A binder to this site on deoxyribose-phosphate aldolase from Cytophagales had to deal with a mixed surface, where acidic and basic side chains lay among nonpolar groups and loop backbone. Covering such a surface displaces water from polar groups, which then need suitable new partners. All structures and outcomes here were computed rather than measured, with effects on binding inferred from the interfaces of modelled complexes.

The target sequence was: MKNIARYIEQTVLKPQTTDADIENLVKEAKKYGFVGICVPPFWVKKAKRELGDSPVQLVTVVGFPLGYNMTETKVFETEQAIKNGADEIDVVWSTTAFKAGMNWPKIELAQMAKLCHDQERILKVIIETAYLNEAEIVKACQICADAGVDYVKTSTGFAPEGAQVKHIKLMRNTLPSSVGIKASGGIKTYEQAKKMIEAGADRIGTSSGALIVEASGEV

The starting nanobody sequence was: QVQLQESGGGLVQAGGSLRLSCTTSGFTLAILALSWFRQAPGEEREFVGAINWLDGTTYYADSVKGRFTISRDNAKNTFYLQMNSLKTEDTAVYYCAAGADMSDKSRFYKYWGQGTQVTVSS

Folding the sequences together gives this model.
């Protein structure tokens, strides 16, 4: 697959992440040409400084990983992340409100989309497909599209399951072409990443980006 | 450091043609897309068209489709907007922009030039 690096958001989100991990992450992203890096909110400001004028997109997470934070808390996290230099925000939607049959997931996401877009930032929404059946994935995608989000992302990486090719295909068939798909969780090999991209993923969230890029010349 | 610089703007009569240039430097593998936007006085910035850096795929706003063409010259690190059959409503400051993804939304483009004025007289 040609230039797989431009699909990769190299990711470091473990609770024990250190400043040295952030420094190495930025060096890797520049070396391999990753489209972005994804860091804990605490490290956004440092990652921004390390990136300097680099075109690498700085991504962070909000309401992560469980998504049951109050909307006002997610708004404040997002405002701080943008102030500290984030280009893209991966918010975990409220699974609990969705399972309760509430309209609140759409209301929250529309508010978050407006917040990001008013500041020319990208919003990605994590629906956590591990907790959803296929009918619910279709509905989640429709809610996200109606709310005006830029991408729908499959997984936090902290749930029992990650991205599945069948879910990427389902999401691509449901979402309008204007809404991207980020596949994440358990993607460790070139073949796994390639299959997600062929199924319709526009971004790959992984900590294995270096290995994936190095392997791309062998297949 | 990524830099973009537009040139080639000016005054042209309706029905005429003009070619804008965007000279680029400092591009990395993380940049996929170059686009043109325009902004008329008192209006919001409007998408004109975009080109994929890798495969040369282009697409255009409906208002310019069939009249405007985006091309590139890899040897000169330059992208062009060829504007034909110009109308007075094409009058605007034209910007080139670069980013990670192809999109008709300005938020997808991290780098912007300073703009070049195009004026179409009747």

Residues were numbered sequentially along each chain, without an antibody numbering scheme. Each variant was built from and compared with the reference, the best design up to that point.

The Ile31Asp and Arg107Val variant was predicted to lose much of its affinity. In the reference, Ile31 in CDR1 rested against target Pro55. Arg107 in CDR3 formed a salt bridge with target Asp150, hydrogen-bonded to His117 and lay against His117, Glu120 and Ile122. The variant could not be placed reliably on the target, and this pairing alone could not show which substitution was responsible.

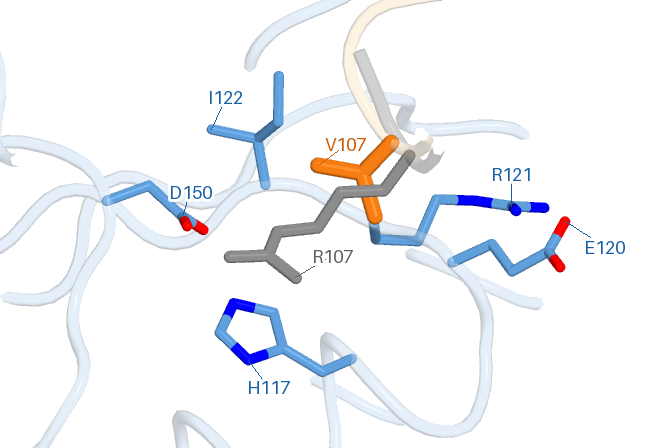
Arg107Val beside target His117, Glu120, Ile122 and Asp150, with the old side chain gray, the new one orange and target residues blue. Here and below, any dashes link polar atoms that lie close in one sampled model; the text follows the consensus of the predictions, so the two can differ.

Arg107Leu sharply decreased predicted affinity relative to the reference. No dependable binding geometry emerged. Leucine could in principle have supplied nonpolar contact with target Ile122, but it had no way to replace arginine's bonds to Asp150 and His117.

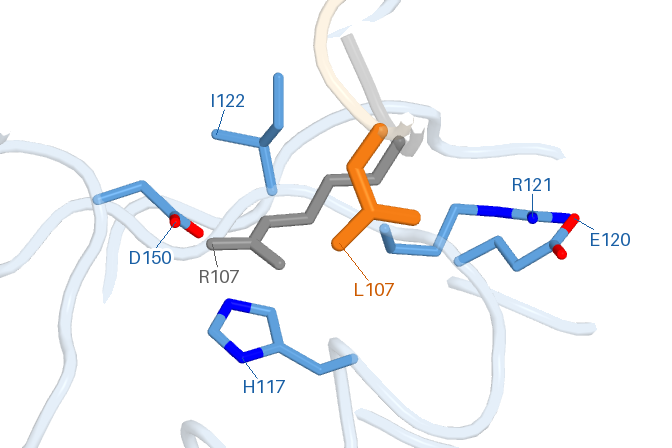
Arg107Leu with target His117, Glu120, Ile122 and Asp150.

With Arg107Ser, the binder ranked far below the reference in predicted binding. Its placement was again uncertain. Serine was polar, but probably too short to span the target surface from His117 to Asp150, and it had no charge for the salt bridge.

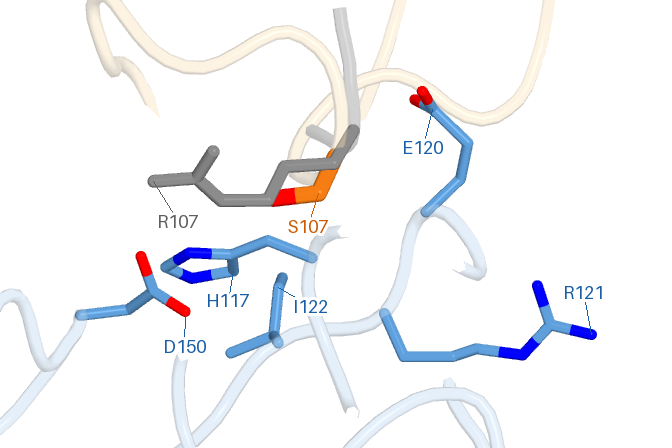
Arg107Ser near target His117, Glu120, Ile122 and Asp150.

The Arg107Gln variant was expected to lose affinity, though less severely. It also lacked a trustworthy model. Glutamine's length and hydrogen-bonding amide may have made it a partial substitute, but it could not complement the negative charge of target Asp150. Arg107 stayed.

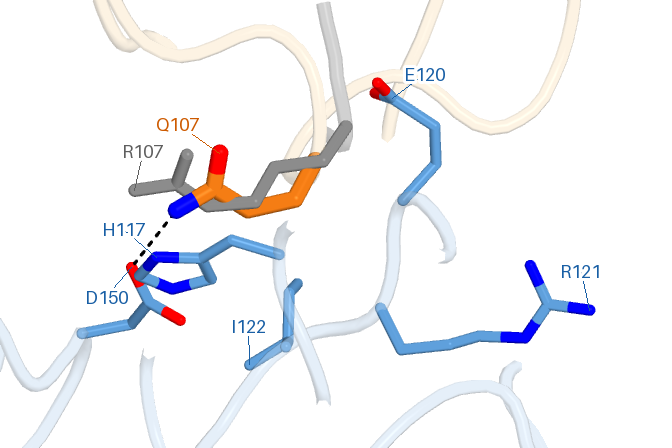
Arg107Gln alongside target His117, Glu120, Ile122 and Asp150.

Lys110Tyr in CDR3 greatly decreased computed affinity. Lysine had formed a salt bridge with target Asp87 and a hydrogen bond to the Val56 backbone, despite sitting near the like charge of target Lys48. Tyrosine's contacts could not be established, but the result suggested that lysine's polar interactions outweighed that repulsion, or that the ring fitted poorly.

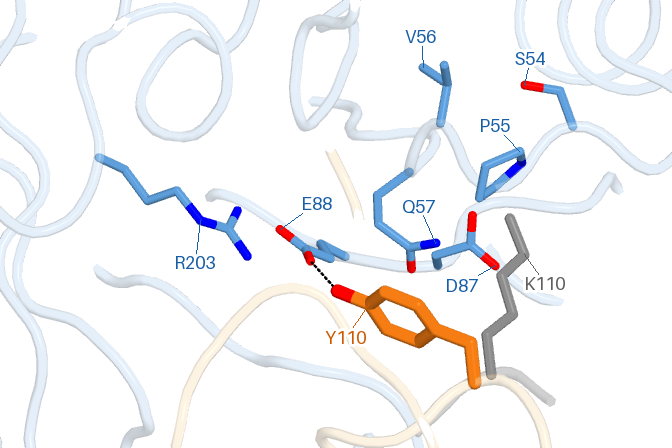
Lys110Tyr with target Pro55, Val56, Gln57 and Asp87.

With Phe108Met in CDR3, predicted binding fell far below that of the reference. The phenyl ring had nestled against target Ile122, Asp150 and Tyr151, whereas the variant had no convincing bound arrangement. Methionine was also hydrophobic, so the ring's flat, rigid shape probably mattered.

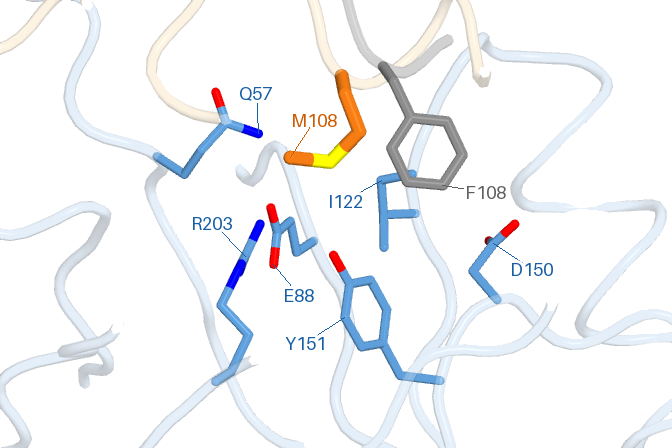
Phe108Met beside target Ile122, Asp150 and Tyr151.

The Asp101Ile variant was predicted to lose affinity. This CDR3 aspartate had hydrogen-bonded to target Tyr151 and formed a salt bridge with Arg203. Isoleucine's side chain could do neither, a plausible cause of the loss, although the new complex was too uncertain to inspect. The starting design remained the reference.

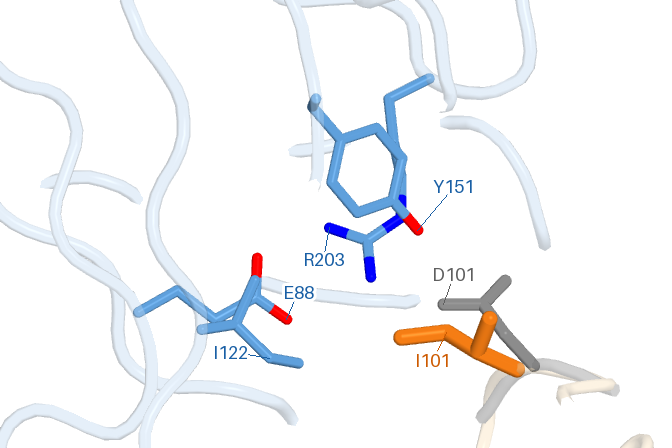
Asp101Ile near target Glu88, Ile122, Tyr151 and Arg203.

Ser103Arg and Asp104Pro together increased predicted affinity. Neither original CDR3 residue had made a persistent target contact. Arg103 now hydrogen-bonded to the backbone of target Asp150 and Ser178 and to Tyr151, while lying against Tyr151 and Ser178. Pro104 made no lasting contact, and binder Asp101 lost its salt bridge to target Arg203. Arginine's reach and hydrogen-bond donors offered one explanation, but proline might also have helped by stiffening the loop. Both substitutions entered the reference.

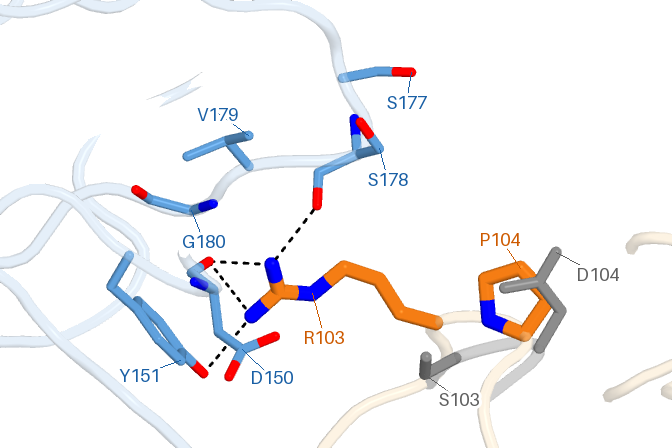
Ser103Arg and Asp104Pro with target Asp150, Tyr151 and Ser178.

With Arg107Tyr and Lys110Gln, the binder was predicted to rank far below the new reference. Arg107 had kept its earlier partners and added a backbone hydrogen bond with target Glu120, while Lys110 still engaged target Val56 and Asp87. The variant gave no reliable geometry. Removing the charges that paired with target Asp150 and Asp87 was a likely cause, though their effects could not be separated.

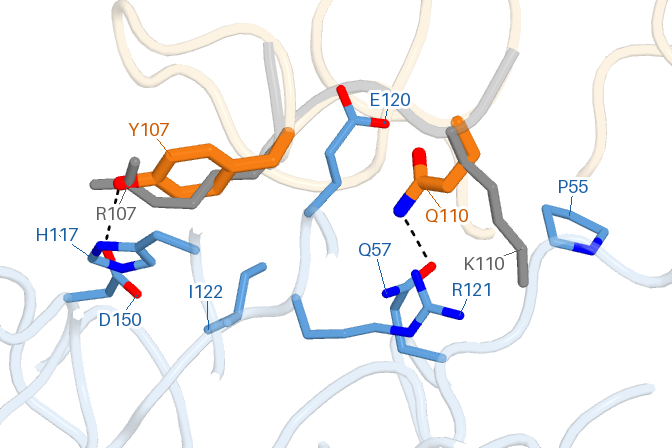
Arg107Tyr and Lys110Gln with target Pro55, Gln57, His117, Glu120 and Asp150.

The Arg103Asn variant was expected to lose a great deal of affinity. Asparagine only grazed target Ser178, giving up arginine's hydrogen bonds, and binder Arg107 lost its backbone bond with target Glu120. Binder Asp101 regained its bridge to target Arg203 and binder Phe108 settled against target Tyr151, but these did not compensate. Since Pro104 was still present, the comparison supported a contribution from Arg103 itself.

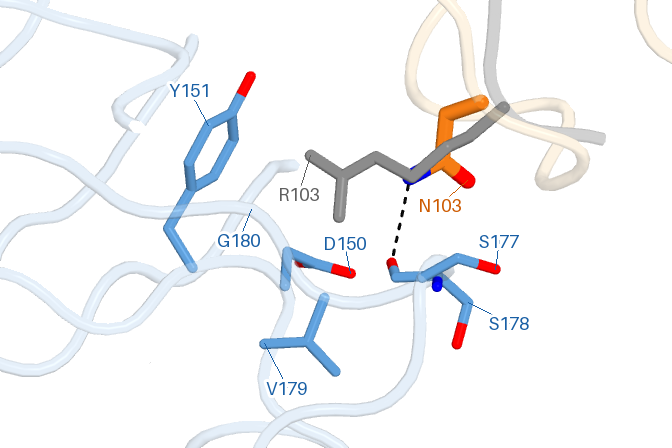
Arg103Asn beside target Asp150, Tyr151 and Ser178.

Phe108Asn steeply decreased predicted affinity. In the reference, the ring lay against target Ile122 and Asp150, while the variant's position on the target remained unresolved. A small polar amide probably could not replace that broad nonpolar contact. Together with the methionine result, this suggested that both the shape and the hydrophobicity of the ring suited the site.

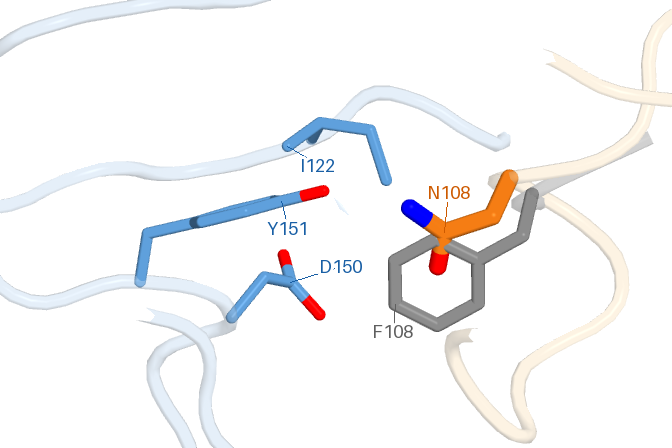
Phe108Asn alongside target Ile122, Asp150 and Tyr151.

With Trp53Arg in CDR2, the binder ranked above the reference in modelled affinity. Neither side chain touched the target consistently. Elsewhere, binder Asp101 recovered its salt bridge with target Arg203, while binder Arg103 lost its hydrogen bond to target Tyr151 and its packing against Ser178. These contacts did not clearly explain the gain. Arg53 was carried forward.

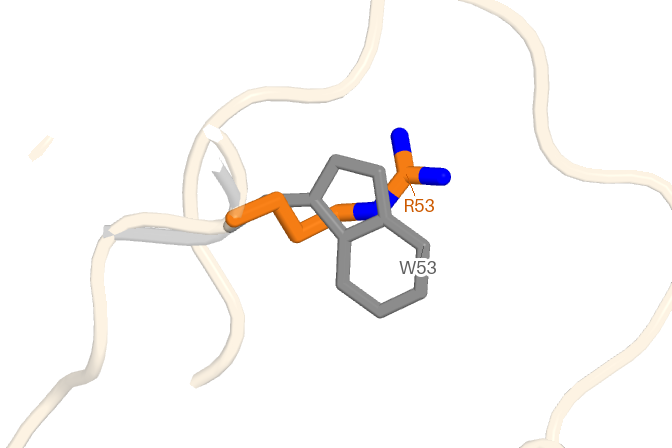
Trp53Arg, with no target residue close enough to be drawn.

The Ala30Arg variant was expected to lose much of the reference's affinity. This CDR1 alanine had only brushed target Gly33, Phe34, Val35 and Pro55. Arginine pressed against these and Val56, and hydrogen-bonded to the backbone of target Ala29 and Phe34. Binder Leu29 also gained a backbone hydrogen bond with target Asn3, but binder Thr28 lost its contact with target Pro55. The added contacts did not account for the loss; possibly the bulky side chain shifted CDR1 out of a better position.

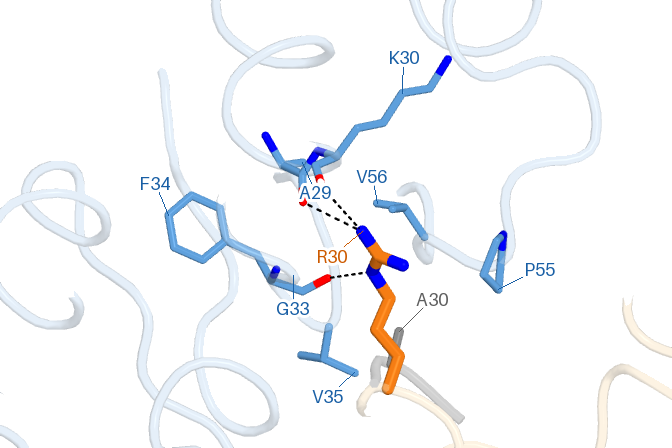
Ala30Arg near target Ala29, Gly33, Phe34, Val35, Pro55 and Val56.

Leu32Lys greatly decreased computed affinity. Both side chains at this CDR1 position lay against target Arg6, but lysine brought a positive charge close to the arginine's own. Binder Gln1 and Val2 lost contact with target Asp53 and Pro55, respectively, and binder Arg103 lost its bond to the target Asp150 backbone. Local repulsion may therefore have disturbed the wider interface, and Leu32 stayed.

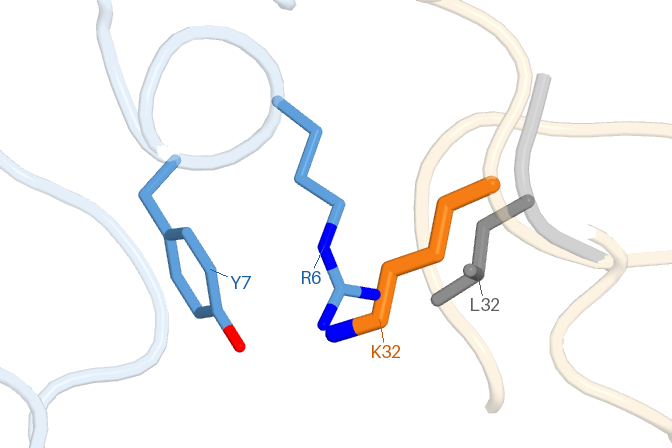
Leu32Lys with target Arg6 and Tyr7.

With Ser106Thr in CDR3, the binder was predicted to rank above the reference. Serine and threonine both hydrogen-bonded to target Glu120, so the contact changes lay elsewhere. Binder Arg103 regained its hydrogen bond to target Tyr151 and packed against Tyr151 and Ser178, while binder Asp101 again lost its bridge to target Arg203. Threonine's branched side chain may have steadied the loop while preserving the hydroxyl. The substitution was kept.

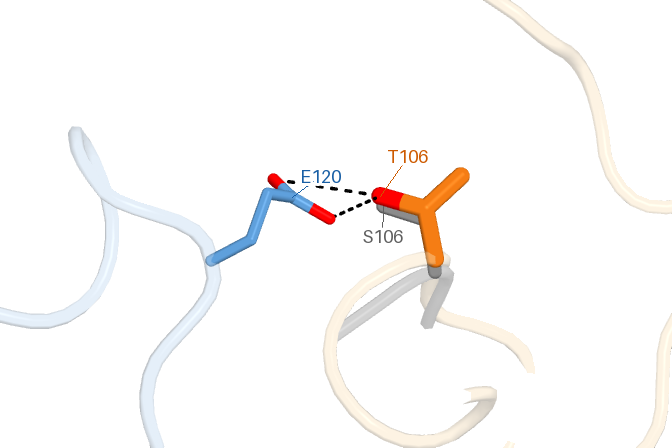
Ser106Thr beside target Glu120.

The best design overall combined Trp53Arg, Ser103Arg, Asp104Pro and Ser106Thr. It had a confidently modelled interface and ranked far above the starting nanobody in predicted binding.

Its sequence was: QVQLQESGGGLVQAGGSLRLSCTTSGFTLAILALSWFRQAPGEEREFVGAINRLDGTTYYADSVKGRFTISRDNAKNTFYLQMNSLKTEDTAVYYCAAGADMRPKTRFYKYWGQGTQVTVSS

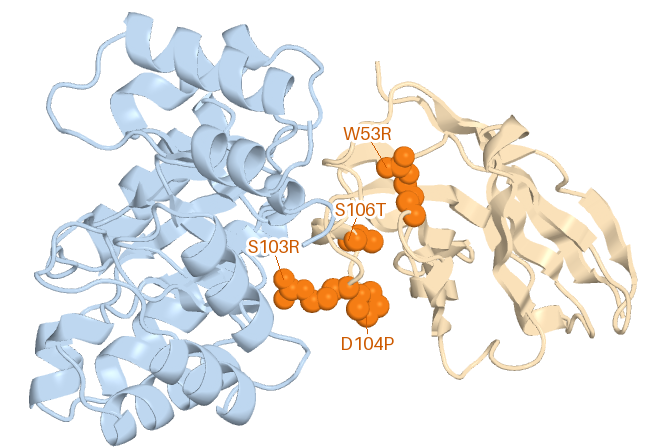
The whole final complex, with the target pale blue, the binder pale orange and side chains that differ from the start shown as orange spheres.

The predictions favored an interface carried mainly by CDR3, with long, positively charged side chains facing acidic groups or backbone acceptors: Arg107 at target Asp150 and His117, Lys110 at target Asp87, and Arg103 at the target backbone of Asp150 and Ser178. They also favored an aromatic ring at binder position 108 against target Ile122, threonine at 106 beside target Glu120, and aspartate at 101 bonded to target Tyr151, although its salt bridge appeared dispensable. Binder Arg53 was preferred for reasons that remained unclear, and the contribution of Pro104 was never isolated.

In CDR1, the predictions favored small Ala30 near target Pro55 and uncharged Leu32 against target Arg6. They argued against long, positive side chains at those positions, against shortening or neutralizing the charged CDR3 contacts, and against exchanging the Phe108 ring for a flexible or small polar side chain.